The target was a SigE family RNA polymerase sigma factor from Propionibacteriaceae, possibly just one domain of it: MSTTTDAEFTEFVDADHSYLSRAAYLMVGDRSVAEDLLQEALVRTYRNWRRVQPGMARAYCRRTMLNLTTDRWRRKRFEAPNLTDPDAHTASRSAADYAGVEDRDDIARQLALLNPRERAIVVMRFYSDLSEADVAAELGLPLGTVKSTCHRALQRLRSAAEPTTTGA

The starting design was a minibinder of 88 residues: SARERLFKKIEKYLKENGYKGVTVELVAKAYEKLTKGSPEALTRLRIIEGIIARSEDDEDPNIDDQIKNFFKNSPEGDDFMEVLKELQ

Predicted starting complex, target first:
């Protein structure tokens, strides 16, 4: 493709890499896996650049990451280590890696308590600021399913957050 | 802590955007009152806290953008401002 495509893609990455990197981390809960996820999504976004509407590259790349983490054929590639072991999730090596960042209250650890669909919905709703209707459209789910899944996820996140109030 | 850094960033944002009389203490009170009654606000603000906790640089523009989005582009930001008004 042309140098115009490369310049446009570079501008997109410069503007949005930090946002997308953090979205990836919230989606998978592991720094290394998140980097791989974002790299794959960026490659796919670049390869499909002509199909990406101007101004929509962030949304396209985010959707690509969401599809990669929720597609049953690909999600094992982008799962954080030990997320499938319930005991490992609460005291896993991945949790210890995050604890090296000094944060038992890190939302990514709390999101690790959620299944991939719940996590995707929370990230889209509250990091990406999408409406429930937009989430439903992007994930191909009924709106009622998004609403009920989001409500349940928020209740679990609230319950998991309660221990921090007793330290005072 | 990341939460204290969040409160300072919110205070700075509000002062820079014309809101007078805000202190870190007032922000902290508003945070606690709002997040007790709103799982949505709790989740949004904890996402920002997580970004702050992972950042070594207090001047990270992504953090500032998230705080701006919270107050300008979310219902929870409007709710936060109402709680601040009530506490004053």
């Amino acid at each position: 493709m042309s140098t115009t495509t490369d310049a446009e893609f570079t501008e997109f990455v410069d503007a949005d890499h930090s946002y997308l990197s953090r979205a990836a981390y919230l989606m998978v809960g592991d720094r290394s896996v998140a980097e791989d996820l974002l790299q794959e999504a960026l490659v796919r976004t670049y390869r499909n650049w002509r199909r990406v509407q101007p101004g929509m590259a962030r949304a396209y790349c985010r959707r690509t990451m969401l599809n990669l983490t929720t597609d049953r054929w690909r999600r094992k590639r982008f799962e954080a280590p030990n997320l499938t072991d319930p005991d490992a999730h609460t005291a896993s090596r991945s949790a210890a890696d995050y604890a090296g960042v000094e944060d038992r209250d890190d939302i990514a650890r709390q999101l690790a308590l959620l299944n991939p669909r719940e996590r995707a919905i929370v990230v889209m709703r509250f990091y990406s600021d999408l409406s429930e209707a937009d989430v439903a459209a992007e994930l191909g789910l009924p709106l009622g399913t998004v609403k009920s899944t989001c409500h349940r996820a928020l209740q679990r996140l609230r319950s998991a957050a309660e221990p921090t109030t007793t330290g005072a | 802590s990341a939460r204290e850094r969040l409160f300072k960033k919110i205070e700075k944002y509000l002062k820079e955007n014309g809101y007078k009389g805000v202190t870190v203490e007032l922000v902290a009170k508003a945070y606690e009152k709002l997040t007790k009654g709103s799982p949505e606000a709790l989740t949004r603000l904890r996402i920002i806290e997580g970004i702050i906790a992972r950042s070594e640089d207090d001047e990270d523009p992504n953090i500032d953008d998230q705080i701006k989005n919270f107050f300008k582009n979310s219902p929870e930001g409007d709710d936060f401002m109402e709680v601040l008004k009530e506490l004053q």

The site on the target was largely helical. Hydrophobic I107, F126, Y127 and L154 lay among charged residues, including R22, R31, R125, D129 and R158. The binder met this surface mainly with helix 3, helped by helices 2 and 4 and a loop. All structures here were predicted, and each effect came from comparing computed interfaces, with nothing measured. Every replacement was made in the binder, on the running best.

## Round 1

R44->E was paired with I47->T. R44 lay against target F126 and formed a salt bridge with D129, close to the like-charged R125. I47 packed against target I107, F126 and Y127. The modelled interaction got much weaker, with no reliable placement of the binder. A carboxylate facing D129 and a polar group in a hydrophobic patch could each have been responsible.

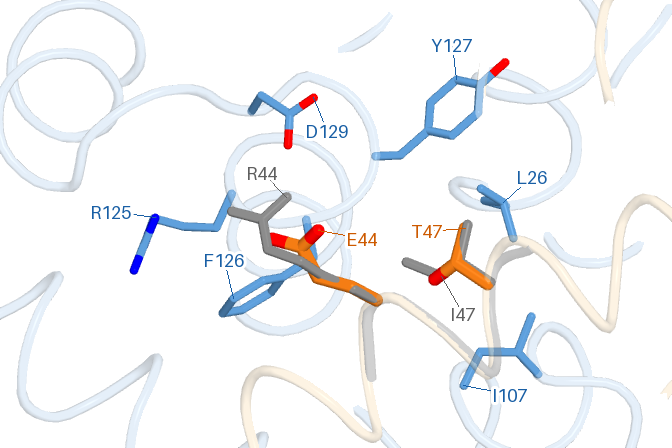
R44->E and I47->T laid onto the earlier pose near target I107, F126, Y127 and D129, with old side chains gray, new ones orange and target residues blue. Here and below, any dashes link polar atoms that lie close in one sampled model; the text follows the consensus of the predictions, so the two can differ.

## Round 2

I51->V came with Q66->E. I51 touched target R22 and Y127, and Q66 also rested on Y127. This variant was predicted to bind more weakly. V51 kept only R22, while E66 merely grazed Y127. Loosening both contacts with the tyrosine may have been the cost.

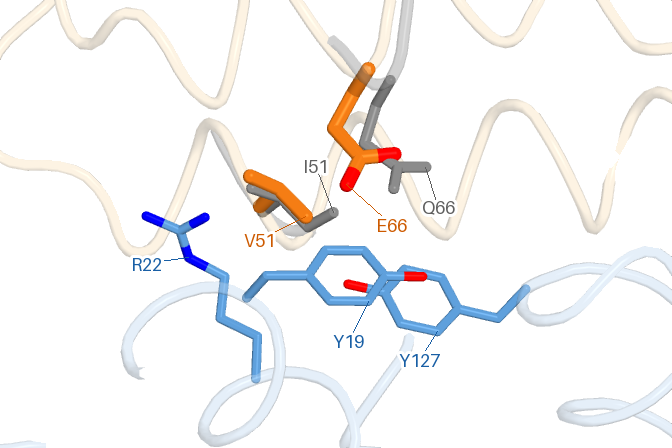
I51->V and Q66->E with target Y19, R22 and Y127.

## Round 3

T43->F enlarged a helix 3 residue that sat against target F126 and L154. It was predicted to destabilize the complex severely, and no dependable pose emerged. The surroundings were hydrophobic, but probably too cramped for a ring.

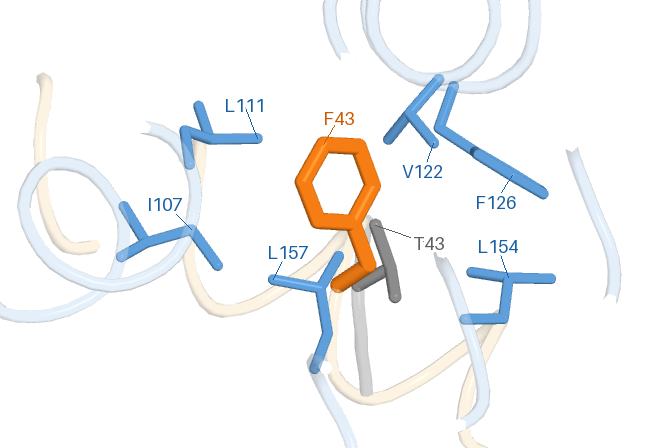
T43->F among target I107, V122, F126 and L154.

## Round 4

E40->F changed the residue one turn earlier, which also packed on target F126 and L154. The modelled interaction got far weaker, leaving the binder's position uncertain. Having hydrophobic neighbours apparently did not make this a place for an aromatic side chain.

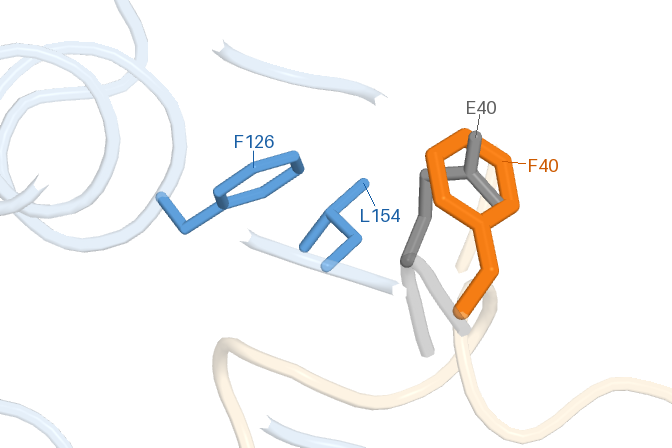
E40->F laid onto the earlier pose beside target F126 and L154.

## Round 5

E40->R reversed the charge beside target F126 and L154, while A53->L enlarged a residue with no consistent target contact. Together they were predicted to destabilize the complex. L53 reached target D106, but R40 lost L154 and approached R125, where repulsion was plausible.

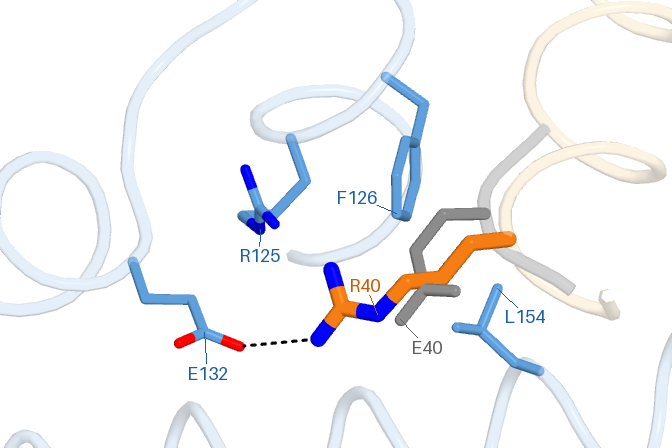
E40->R with target R125, F126 and L154.

## Round 6

R44->K altered the partner of target F126 and D129, and A53->V changed the same non-contacting alanine. The pair was predicted to bind more weakly. K44 kept the packing and salt bridge, V53 made no lasting contact, and binder N69 gained a hydrogen bond to D129. These contacts did not explain the loss.

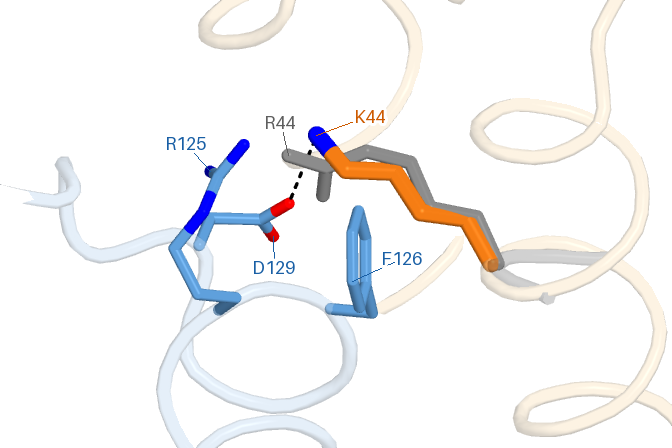
R44->K with target R125, F126 and D129.

## Round 7

I47->V trimmed the side chain against target I107, F126 and Y127, and D60->Y replaced the loop aspartate paired with target R22. The modelled interaction got drastically weaker, without a trustworthy pose. Thinner packing, the missing salt bridge or both could have been at fault.

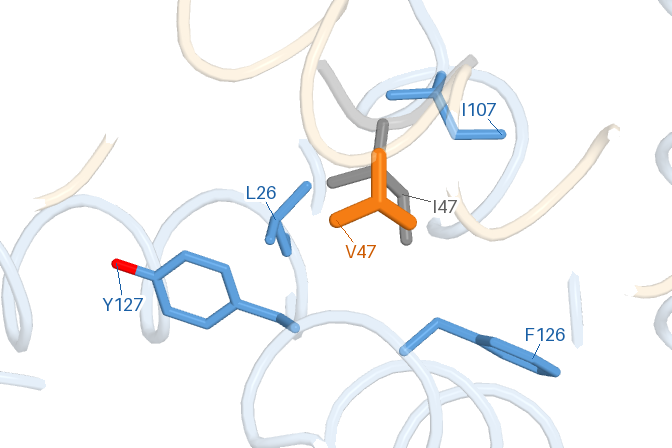
I47->V with target L26, I107, F126 and Y127.

## Round 8

R44->Y put a ring in place of the arginine that contacted target F126 and D129. The variant was predicted to bind far more weakly and could not be placed with confidence. Tyrosine could not form the salt bridge, though the lysine variant hinted that charge was not everything.

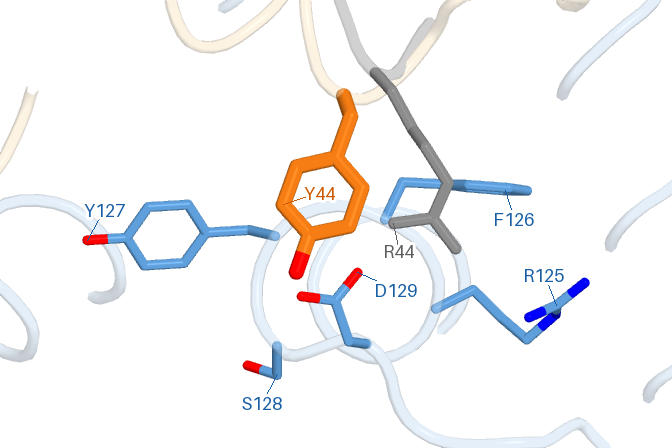
R44->Y laid onto the earlier pose near target R125, F126 and D129.

## Round 9

I47->V was made alone, shortening the contact with target I107, F126 and Y127. It was predicted to destabilize the complex. V47 held only Y127, and the N69 bond to target D129 reappeared. One methyl group seemed necessary to span the patch. The larger loss in round 7 suggested that D60->Y had added its own penalty.

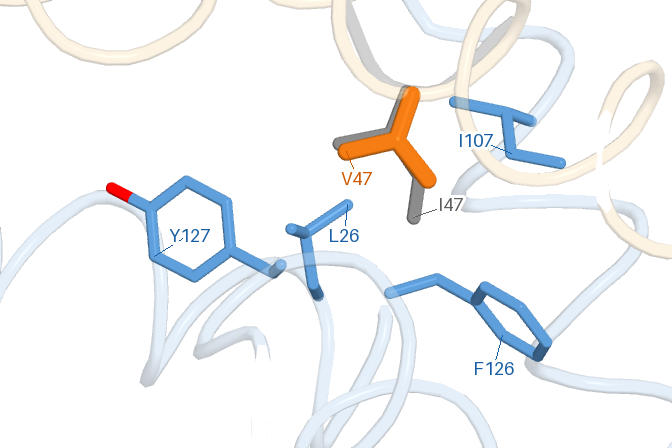
I47->V beside target L26, I107, F126 and Y127.

## Round 10

R46->G removed a side chain that lay on target I107. The modelled interaction got much weaker, and the binder had no well-defined pose. Besides giving up that packing, glycine probably made helix 3 less stable.

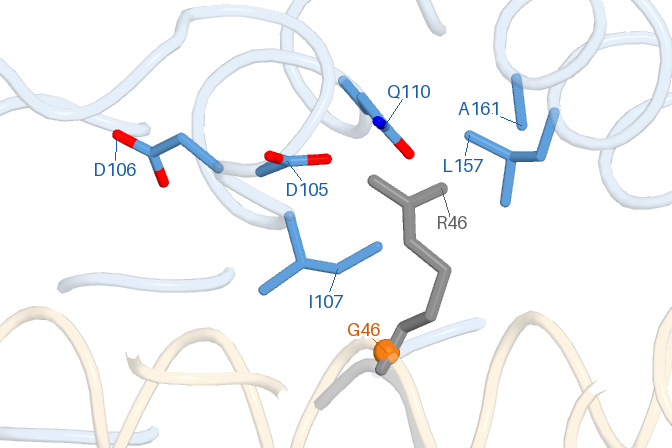
R46->G with target D105, I107, Q110 and A161.

## Round 11

E40->R was tried by itself, replacing the glutamate on target F126 and L154. This design was predicted to bind more weakly. R40 lost both packing contacts and sat near target R125, while N69 again bonded to D129. Glutamate likely suited both the shape of this spot and its nearby positive charge.

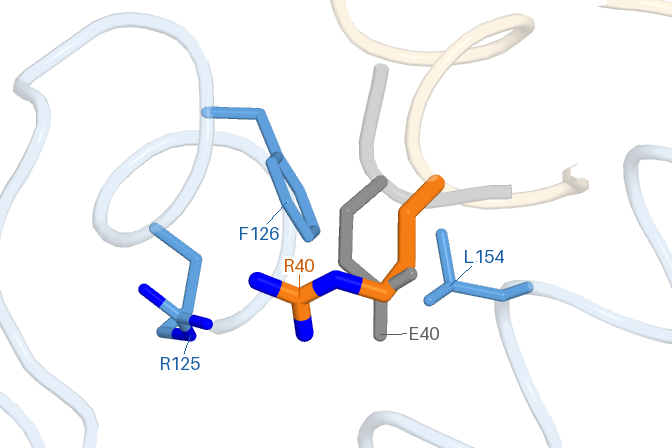
E40->R beside target R125, F126 and L154.

## Round 12

N62->I changed a helix 4 residue that only brushed target S18, Y19, R22 and Y127. The modelled interaction got stronger, and this became the running best. I62 packed on S18 and Y19, plausibly turning a loose polar contact into useful nonpolar burial. Binder R44 also drew away from target R125. The N69 bond to D129 appeared too, but it had accompanied losses before.

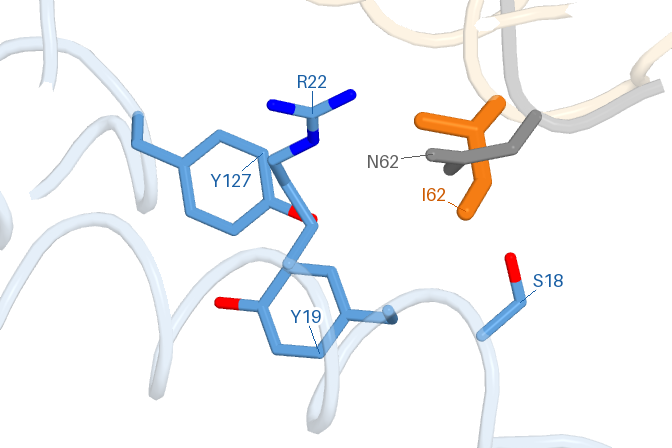
N62->I with target S18, Y19, R22 and Y127.

## Round 13

R54->Q neutralized a residue that packed on target Y25 near the like-charged R22 and R31. Predicted binding was essentially unchanged, and the replacement was not kept. Q54 retained Y25 and hydrogen bonded to R22, a seemingly favorable exchange that brought no clear benefit.

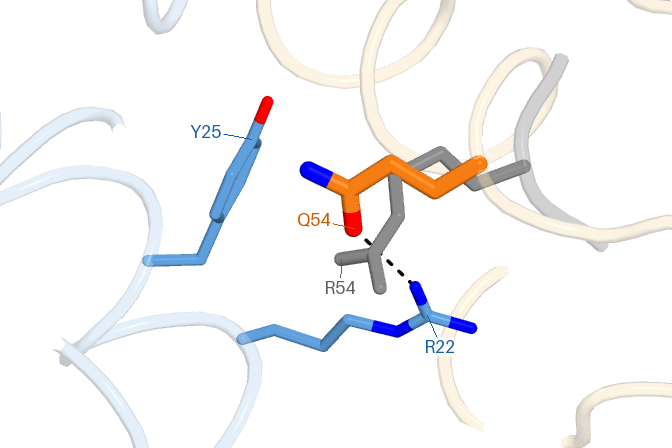
R54->Q with target R22 and Y25.

## Round 14

R46->A shortened an arginine that now both packed on target I107 and hydrogen bonded to Q110. The complex was predicted to be destabilized. A46 scarcely reached I107 and lost Q110. Since alanine favors helices, the side chain itself appeared to matter, with glycine's heavier penalty perhaps coming from the backbone.

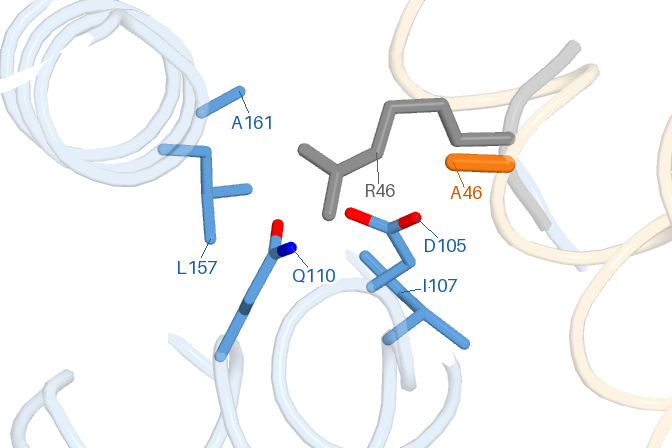
R46->A with target D105, I107, Q110 and A161.

## Round 15

E40->D shortened the acid against target F126 and L154, and I62->M changed the residue on target S18 and Y19. The variant was predicted to bind much more weakly, with no credible pose. Aspartate may have lacked reach, or methionine may have fitted less snugly; the two could not be separated.

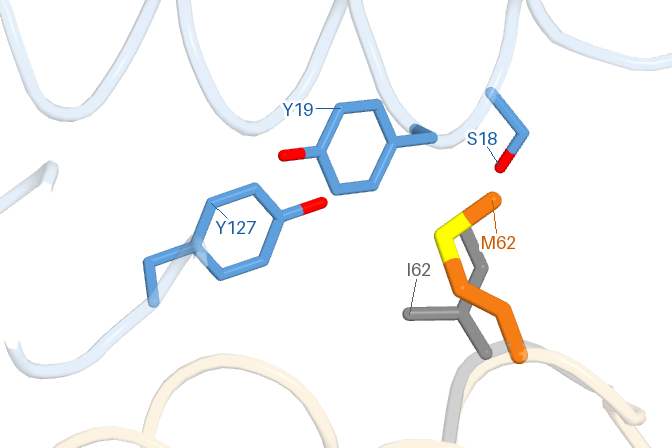
I62->M laid onto the earlier pose near target S18, Y19 and Y127.

## Round 16

G50->S added a side chain at a helix 3 position with no regular target contact. It was predicted to stabilize the complex and joined I62 in the running best. S50 hydrogen bonded to target D106, and replacing glycine may also have steadied the helix. The gain came despite binder L42 leaving target R158 and R44 returning toward R125.

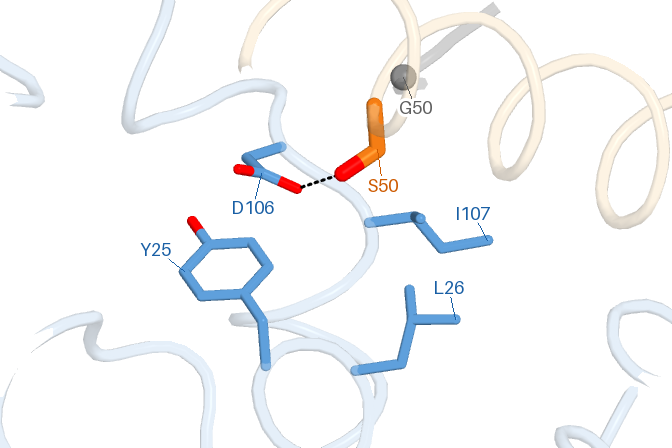
G50->S with target Y25, L26, D106 and I107.

## Round 17

I47->L moved the branch point of the side chain against target I107, F126 and Y127. The modelled interaction got weaker. L47 kept those neighbours and added L26, so lost contacts were not the explanation. Isoleucine's shape presumably fitted better.

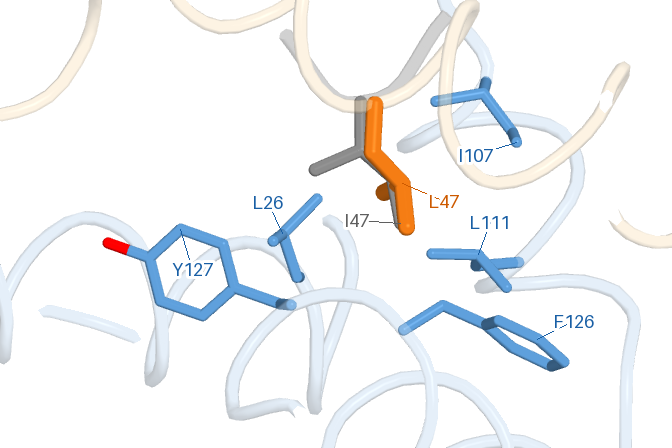
I47->L among target L26, I107, F126 and Y127.

## Round 18

I51->V was combined with R54->Q. I51 touched target R22 and Y127, while R54 packed on target Y25, Y98 and the like-charged R31. The pair was predicted to bind more tightly, and both were carried forward. Q54 stayed on Y25 and hydrogen bonded to it and R31, probably relieving repulsion. V51 kept only R22, and binder Q66 lost a hydrogen bond to the Y127 backbone. Neither replacement had brought a gain in its earlier setting, so the benefit may have depended on their pairing or on S50.

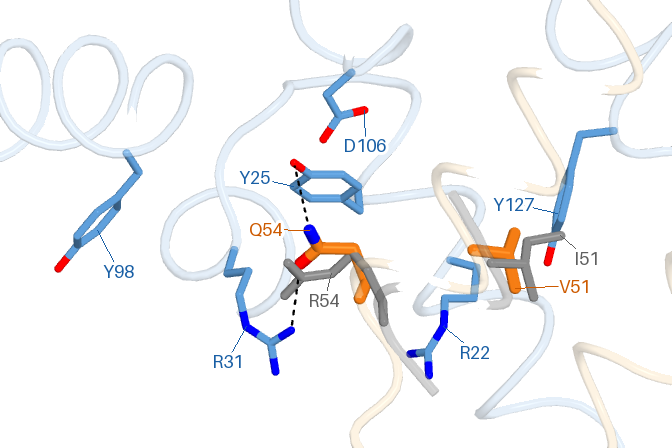
R54->Q and I51->V with target R22, Y25, R31 and Y127.

## The final design

The best design overall carried G50->S, I51->V, R54->Q and N62->I: SARERLFKKIEKYLKENGYKGVTVELVAKAYEKLTKGSPEALTRLRIIESVIAQSEDDEDPIIDDQIKNFFKNSPEGDDFMEVLKELQ

It was predicted to bind far more tightly than the start, with a confidently modelled interface.

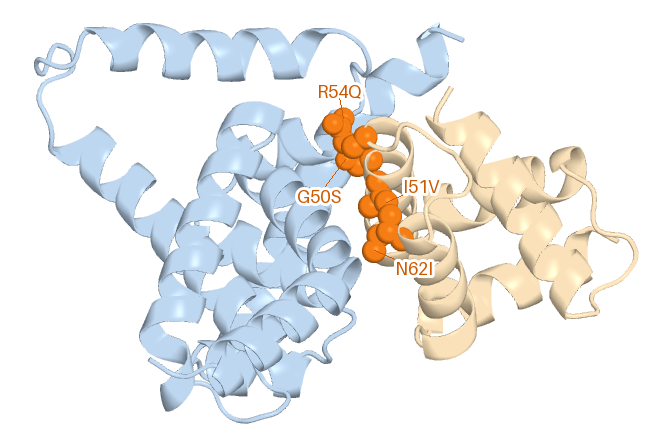
The final complex, target pale blue and binder pale orange, with side chains that differ from the start as orange spheres.

## What this target wants

The predictions favored a closely fitted helix 3 over target I107, F126, Y127 and L154. On the binder, that meant isoleucine at 47, a compact threonine at 43 and glutamate at 40. Arginine was preferred at 44, pairing with target D129, and at 46, lying across I107 and bonding to Q110. Binder D60 seemed worth keeping opposite target R22.

The predicted gains lay around this core: isoleucine at 62 against target Y19, serine at 50 bonding to D106, and glutamine at 54 facing Y25 and R31, together with valine at 51. The predictions argued against aromatic rings at 40, 43 and 44, arginine at 40, cutting back R46, and even conservative replacements of I47.